Scientist: The target is arginine--tRNA ligase from Acidobacteriota, possibly a single domain of it: MVKATTTRVIAFDLDEALNFEGETGPYLQYSFVRERNIRRKLDAAGIASEVVPEQLQELAAGVWADDLWDLVLATAQIPETVAKAAETLELSLIARQALDLAQKFHAAYHHHPILHESDPALRRARLGTNLIFRKGLLELAELLGLPVPEKM

The starting minibinder is: MTIKEKEIDGIKILTVTKKINDTTYTFTAIYDPNDPDDELLHDIEKSDGETPVYFFDEDDEDYKEEYKKLLEEAGIKAILDENDNITGYKAQ

In silico complex, binder last:
């Protein structure tokens, strides 16, 4: 009988896991930078860049554009994705959700400018969406071991 | 020296790889080319297996200084604006 002991280091590679065009890590990391740039520009213009939960709860349903709401709902799926990833030991599920959220965020960024929006209710909905997204993406980045360019 | 460029969803990723002896330095810059007022994300990685990836952090003076030392080691010269923000690079 032949005894064989093999030590393998299984490295996780985000690009291989997702079959993405490469640079998945940097793409996810830039989401945090873009969100920070939005707040920095608002601060420089003297416009409120923070939103508290009570302000979001007051907003009428009509101010939540469909793609903003889709991003919020996708972020709300994180607990289910984490539970499934833990059950199946598939880190790729976490990475795939992070990529999906980032793609939705970048698309919404282009459709819903915040700096030039004069309606405070619309601006709050967009900022609230960004807050929810950022917190969700940070949780996923921590699970992936992905360095985040700015502290929460 | 190798320079690679990719664009994903309107976001540009520039990667400069330079090998000095047995050590490889990788500088990466990520930015929105259609919004020149945005800060860009940039980092540098050294292939020695012991040096962590250094993301530029304008708010952390010790981290910023170590970042600049790695750029100098790699022969990558940052082009700075009047506020010491990196707006480009030049490799030697």
């Amino acid at each position: 009988m032949v005894k064989a002991t093999t030590t393998r280091v299984i490295a996780f590679d985000l690009d291989e896991a997702l079959n993405f065009e490469g640079e998945t890590g940097p793409y996810l990391q830039y989401s945090f930078v873009r969100e920070r740039n939005i707040r920095r520009k608002l601060d420089a213009a003297g416009i409120a860049s923070e939103v508290v939960p009570e302000q979001l709860q007051e907003l009428a349903a009509g101010v939540w554009a469909d793609d903003l709401w889709d991003l919020v709902l996708a972020t709300a799926q994180i607990p289910e994705t984490v539970a499934k990833a833990a059950e199946t030991l598939e880190l790729s599920l976490i990475a795939r959700q992070a990529l999906d959220l980032a793609q939705k965020f970048h698309a919404a960024y282009h459709h819903h400018p915040i700096l030039h929006e004069s309606d405070p209710a619309l601006r709050r909905a967009r900022l609230g969406t960004n807050l929810i997204f950022r917190k969700g993406l940070l949780e996923l980045a921590e699970l992936l071991g992905l360095p985040v360019p700015e502290k929460m | 020296m190798t320079i690679k460029e990719k664009e994903i969803d309107g976001i540009k990723i520039l990667t400069v790889t330079k090998k000095i002896n047995d050590t490889t330095y990788t500088f990466t810059a990520i930015y929105d080319p259609n919004d020149p007022d945005d800060e860009l994300l940039h980092d540098i990685e050294k292939s020695d297996g012991e040096t962590p990836v250094y993301f530029f952090d304008e708010d952390d003076e010790d981290y910023k200084e170590e970042y600049k030392k790695l750029l100098e080691e790699a022969g990558i010269k940052a082009i700075l604006d009047e506020n010491d923000n990196i707006t480009g690079y030049k490799a030697q």

Colleague: Every structure and binding outcome here comes from computation rather than experiment.

Scientist: The first design is p.Lys6Val + p.Ile11Val + p.Asp38Gly. On the binder's strands, Lys6 hydrogen-bonds to the target's Glu21 backbone, and Ile11 touches its Tyr27, Tyr30 and His106. Loop residue Asp38 meets target Asn37 and Lys41. In which direction do these changes push binding?

Colleague: Predicted binding stays about level, so the parent sequence stands. Val11 keeps both tyrosines, while Val6 and Gly38 lack steady partners. The binder shifts, and new contacts from its Asp35 and Asp37 may compensate.

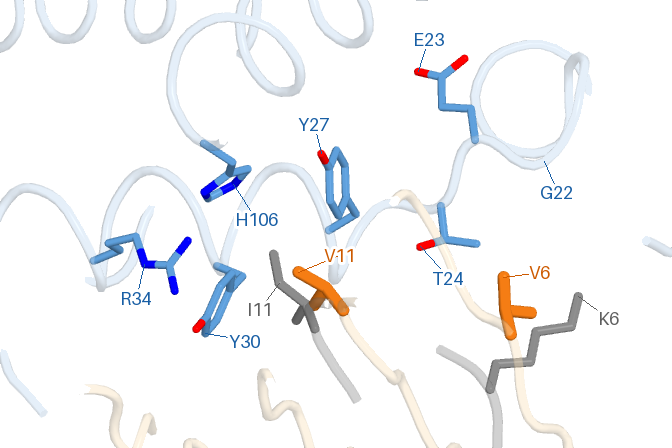
Changes p.Ile11Val + p.Lys6Val near target Glu23, Tyr27 and Tyr30, with old side chains gray, new ones orange and target residues blue. The close-ups each come from a single predicted structure, whose polar contacts are dashed; the text goes by what most predictions agree on, which may be fewer bonds.

Scientist: Binder loop residue Asp32 forms a salt bridge with target Arg34 and a backbone hydrogen bond to Tyr30. Is p.Asp32Val likely to gain or lose affinity?

Colleague: It is predicted to lose affinity. The binder cannot be placed reliably, so its contacts are unknown, but removing the charge facing Arg34 is a plausible cause.

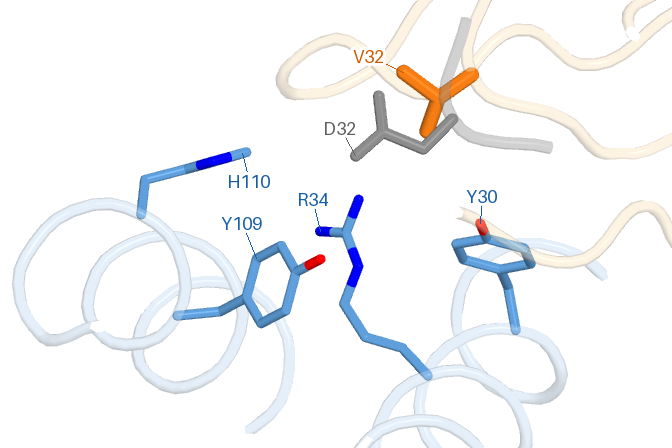
Change p.Asp32Val near target Tyr30 and Arg34.

Scientist: Leu40, in the same binder loop, has no lasting target contact. Does p.Leu40Pro improve on the parent sequence?

Colleague: Yes, the predicted improvement is large, and it carries forward. Pro40 has no steady partner either, but binder Asp35 gains target Arg34 and Tyr109, and binder Asp37's backbone bonds to target Asn37. Proline restricts the backbone and may hold the loop in a favorable shape.

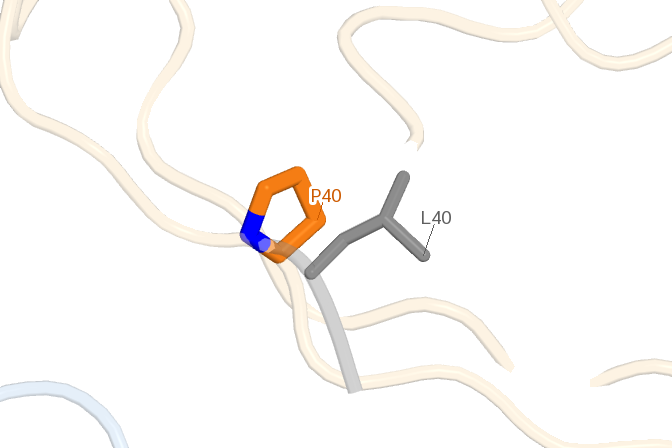
Change p.Leu40Pro, with no target residue near enough to draw.

Scientist: Binder Asp38 now rests against target Tyr30 and hydrogen-bonds to it. Predict the effect of p.Asp38Glu on complex formation.

Colleague: It is predicted to be strongly disfavored. Glu38 pairs with target Lys41, the binder moves, and its Asp37 loses bonds to Asn37 and Lys41. The longer acid may compete with its neighbor for that lysine.

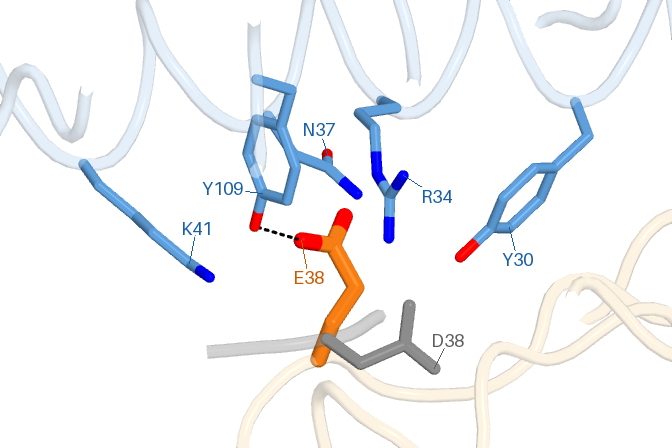
Change p.Asp38Glu near target Tyr30, Asn37 and Lys41.

Scientist: Binder Asp37 bonds through its backbone to target Asn37 and Lys41, pairs with that lysine's charge, touches Leu115 and hydrogen-bonds to His116. How would p.Asp37Gln alter engagement?

Colleague: It greatly weakens modelled engagement. Gln37 only grazes Lys41, and nearby binder residues lose packing as the complex rearranges. Glutamine apparently fails to keep the loop seated.

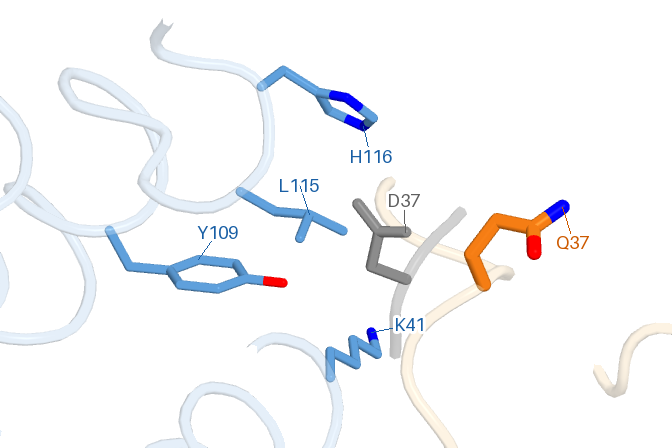
Change p.Asp37Gln near target Lys41, Leu115 and His116.

Scientist: Asp43, on the binder's fourth strand, has no steady target partner. Which way does p.Asp43Ile push binding?

Colleague: Upward, by prediction, and it joins the parent sequence. Ile43 nestles against target Pro26 and Gln29, and the binder shifts, bringing its Val53 and Phe55 onto target Pro147. A nonpolar side chain probably suits Pro26's ring better than a charge does.

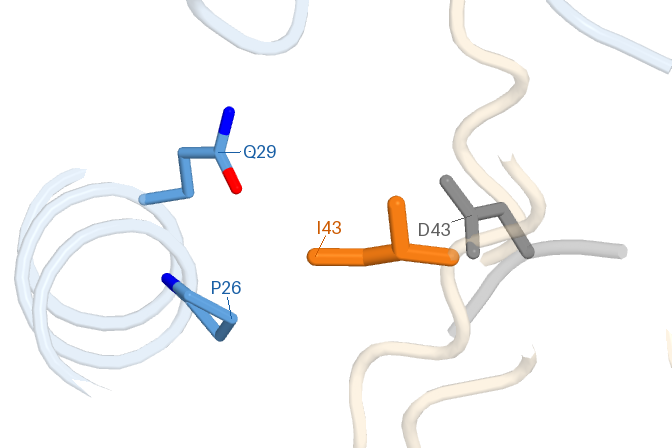
Change p.Asp43Ile near target Pro26 and Gln29.

Scientist: Binder Lys6 now lies against target Glu23. Should p.Lys6Phe gain or lose affinity?

Colleague: Likely neither; predicted affinity holds, and the change is not kept. Phe6 touches the same glutamate, suggesting that the positive charge adds little.

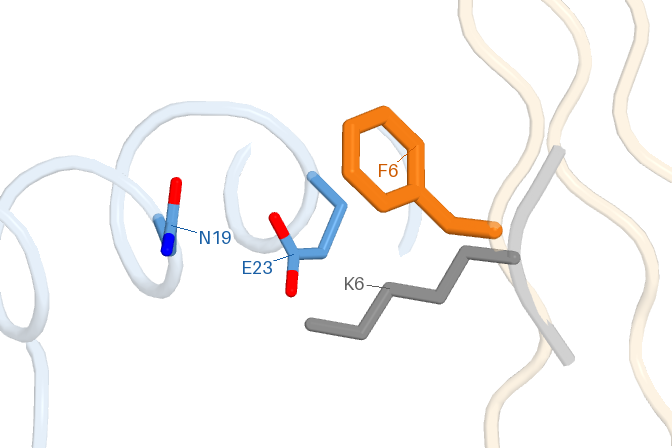
Change p.Lys6Phe near target Asn19 and Glu23.

Scientist: Binder Asp37 still contacts target Asn37, Lys41, Leu115 and His116. Is p.Asp37Trp an improvement?

Colleague: No, it is predicted to be on par, so aspartate stays. Trp37 keeps the backbone bond to Asn37 and leans on Lys41 and Leu115. Its broad ring may replace polar bonds with packing that glutamine cannot supply.

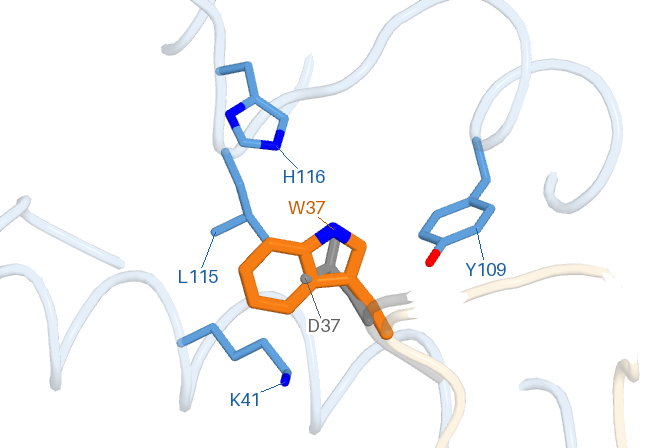
Change p.Asp37Trp near target Lys41, Leu115 and His116.

Scientist: Binder Ile11 touches target Tyr27, Tyr30 and His106. Tyr54, on the binder's fifth strand, grazes target Lys3, and Glu66, on its helix, touches target Met1. What does p.Ile11Glu + p.Tyr54Phe + p.Glu66Leu do to complex formation?

Colleague: The prediction strongly disfavors it. Glu11 keeps Tyr30 and bonds to target Arg34 and His110, Phe54 meets target Pro147, and Leu66 disengages. The binder shifts and several of its residues lose Tyr27. Placing a charge in that aromatic patch may be costly, though no change is isolated.

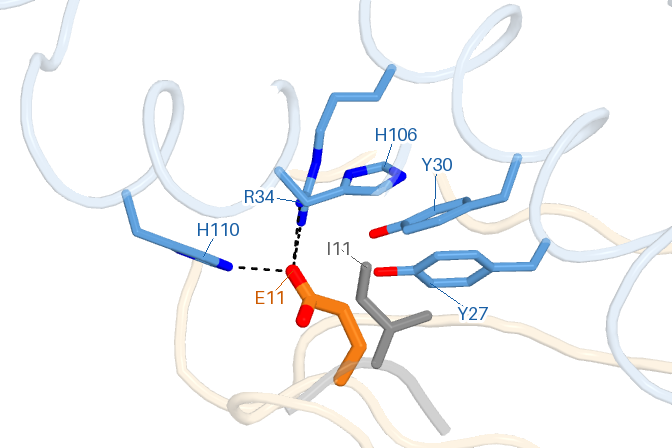
Change p.Ile11Glu near target Tyr27, Tyr30, Arg34 and His110.

Scientist: Given binder Tyr54's marginal contact with target Lys3, how would p.Tyr54Ile affect engagement?

Colleague: Computed engagement is essentially unchanged, and the parent sequence stays. Ile54 has no steady partner, so the tyrosine's contact probably matters little.

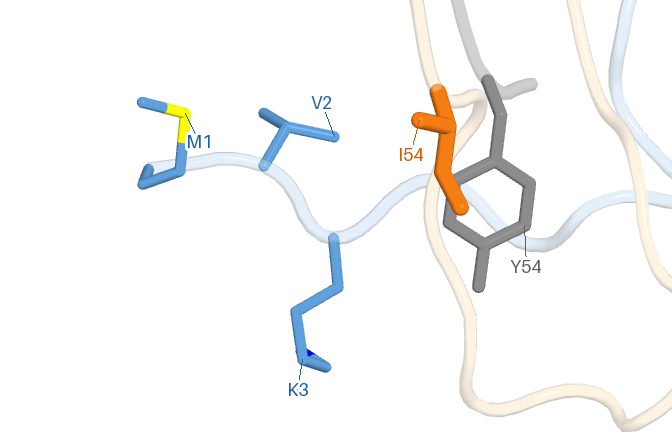
Change p.Tyr54Ile near target Met1, Val2 and Lys3.

Scientist: Binder loop residue Glu39 touches target Val33 and Asn37 and pairs with Arg36 and Arg40. Fifth-strand Phe55 sits against target Gln29, Pro147, Val148 and Pro149, and binder Glu66 against Met1. Where does p.Glu39Pro + p.Phe55Tyr + p.Glu66Thr push binding?

Colleague: Downward, in the prediction. In the shifted complex, Pro39 keeps only Asn37, while Tyr55 and Thr66 lack stable contacts. Lost salt bridges or a hydroxyl in a largely nonpolar site could be responsible, but their effects cannot be separated.

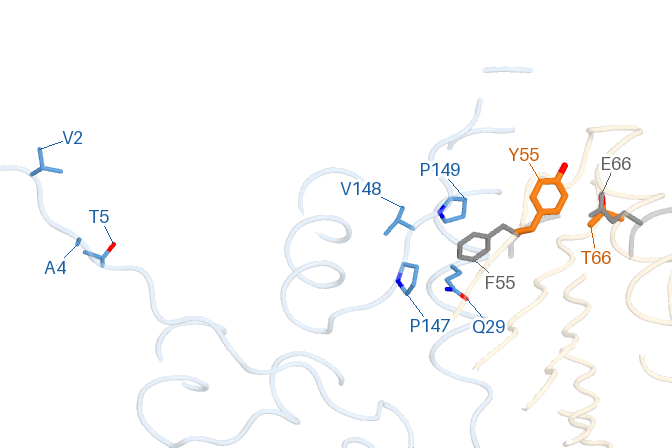
Changes p.Phe55Tyr + p.Glu66Thr with target Gln29, Pro147, Val148 and Pro149.

Scientist: In a binder loop, Pro52 brushes target Thr5 and Thr7, and Val53 touches target Pro147; adjacent Tyr54 skims target Lys3. Would p.Pro52Thr + p.Val53Thr + p.Tyr54Arg gain or lose affinity?

Colleague: Affinity is expected to hold, and none is kept. Thr52 and Arg54 have no lasting contacts, while Thr53 retains Pro147, probably because threonine resembles valine in shape.

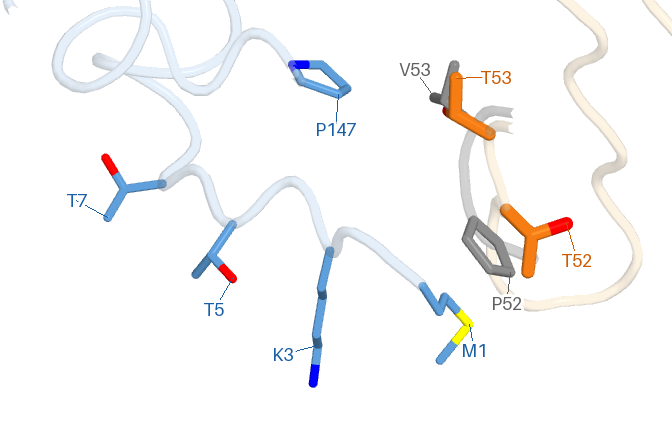
Changes p.Val53Thr + p.Pro52Thr near target Thr5, Thr7 and Pro147.

Scientist: Binder Lys6 touches target Glu23, fourth-strand Leu41 rests on target Gln29, Tyr30 and Val33, and loop residue Asp59 pairs with target Arg36 and Arg40. Is p.Lys6His + p.Leu41Gln + p.Asp59Gly an improvement?

Colleague: No, it is a predicted step backward. His6 meets target Glu21 and Gly22, Gln41 keeps Tyr30 and Val33 while bonding to Tyr30's backbone, and Gly59 loses both arginines. The new hydrogen bonds may not repay the lost charge pairing and nonpolar surface, though no single change can be blamed.

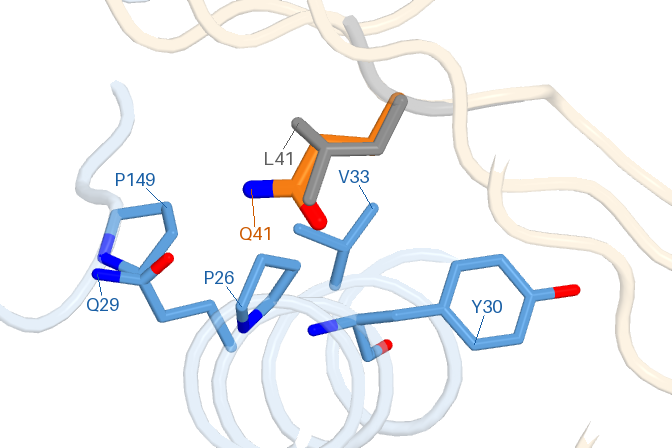
Change p.Leu41Gln near target Gln29, Tyr30 and Val33.

Scientist: Again binder Lys6 touches target Glu23. Loop residue Asp57 forms a salt bridge with target Arg36, and Leu70, on the binder's helix, has no steady target contact. Predict complex formation for p.Lys6Phe + p.Asp57Thr + p.Leu70Ala.

Colleague: It is predicted to be favored, and all three carry forward. Phe6 lies on target Glu21 and Gly22, Thr57 hydrogen-bonds to Arg36, and Ala70 has no partner. Since p.Lys6Phe alone is neutral, the gain probably involves the other changes or the combination. The contacts do not explain it.

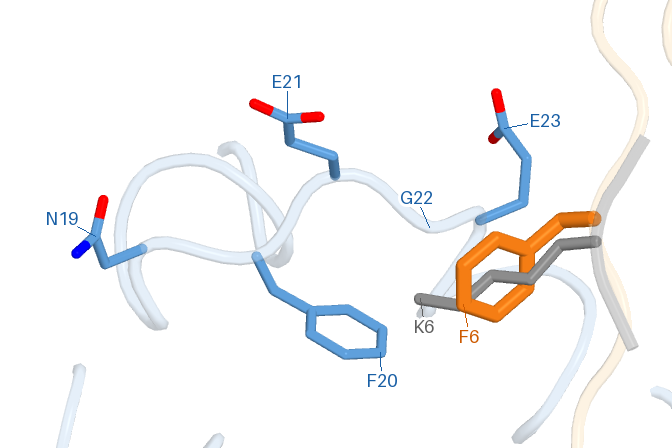
Change p.Lys6Phe near target Glu21, Gly22 and Glu23.

Scientist: Binder loop residue Asp35 pairs with target Arg34, and both touches and hydrogen-bonds to Tyr109. How would p.Asp35Leu alter engagement?

Colleague: It sharply weakens predicted engagement. Leu35 touches target Tyr109 and His110 but cannot make those polar bonds. The binder moves, and its Asp37 loses bonds to Asn37 and Lys41, suggesting that Asp35 helps anchor the whole loop.

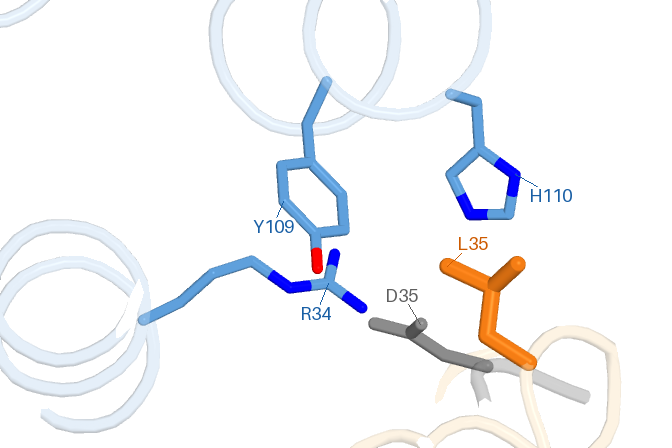
Change p.Asp35Leu near target Arg34, Tyr109 and His110.

Scientist: Which design is best overall?

Colleague: The one carrying p.Lys6Phe + p.Leu40Pro + p.Asp43Ile + p.Asp57Thr + p.Leu70Ala, predicted to bind far better than the start, with a confidently modelled interface: MTIKEFEIDGIKILTVTKKINDTTYTFTAIYDPNDPDDEPLHIIEKSDGETPVYFFTEDDEDYKEEYKKALEEAGIKAILDENDNITGYKAQ

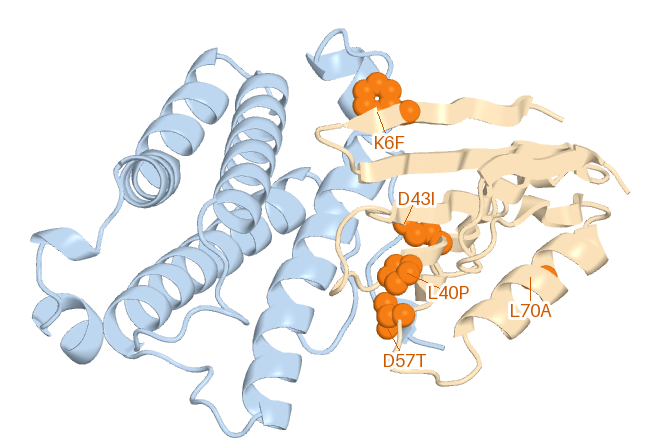
The final complex, with the target pale blue, the binder pale orange and side chains differing from the start as orange spheres.

Scientist: What does this target want from a binder?

Colleague: The predictions favor an acidic loop, probably steadied by Pro40, with Asp32 and Asp35 facing target Arg34 and Asp37 facing target Lys41. Tryptophan also serves at binder position 37. Binder Glu39 and Asp59 pair with target Arg36 and Arg40.

They also favor nonpolar packing: binder Ile11 and Leu41 around target Tyr30, Ile43 on target Pro26, and Phe55 against target Pro147 through Pro149. Support for binder positions 11, 39, 41, 55 and 59 comes only from combined changes, while positions 6 and 52 to 54 appear tolerant.

In the binder, avoid nonpolar replacements at 32 and 35, glutamine at 37 and glutamate at 38, and be wary of adding polarity at 11, 41 or 55.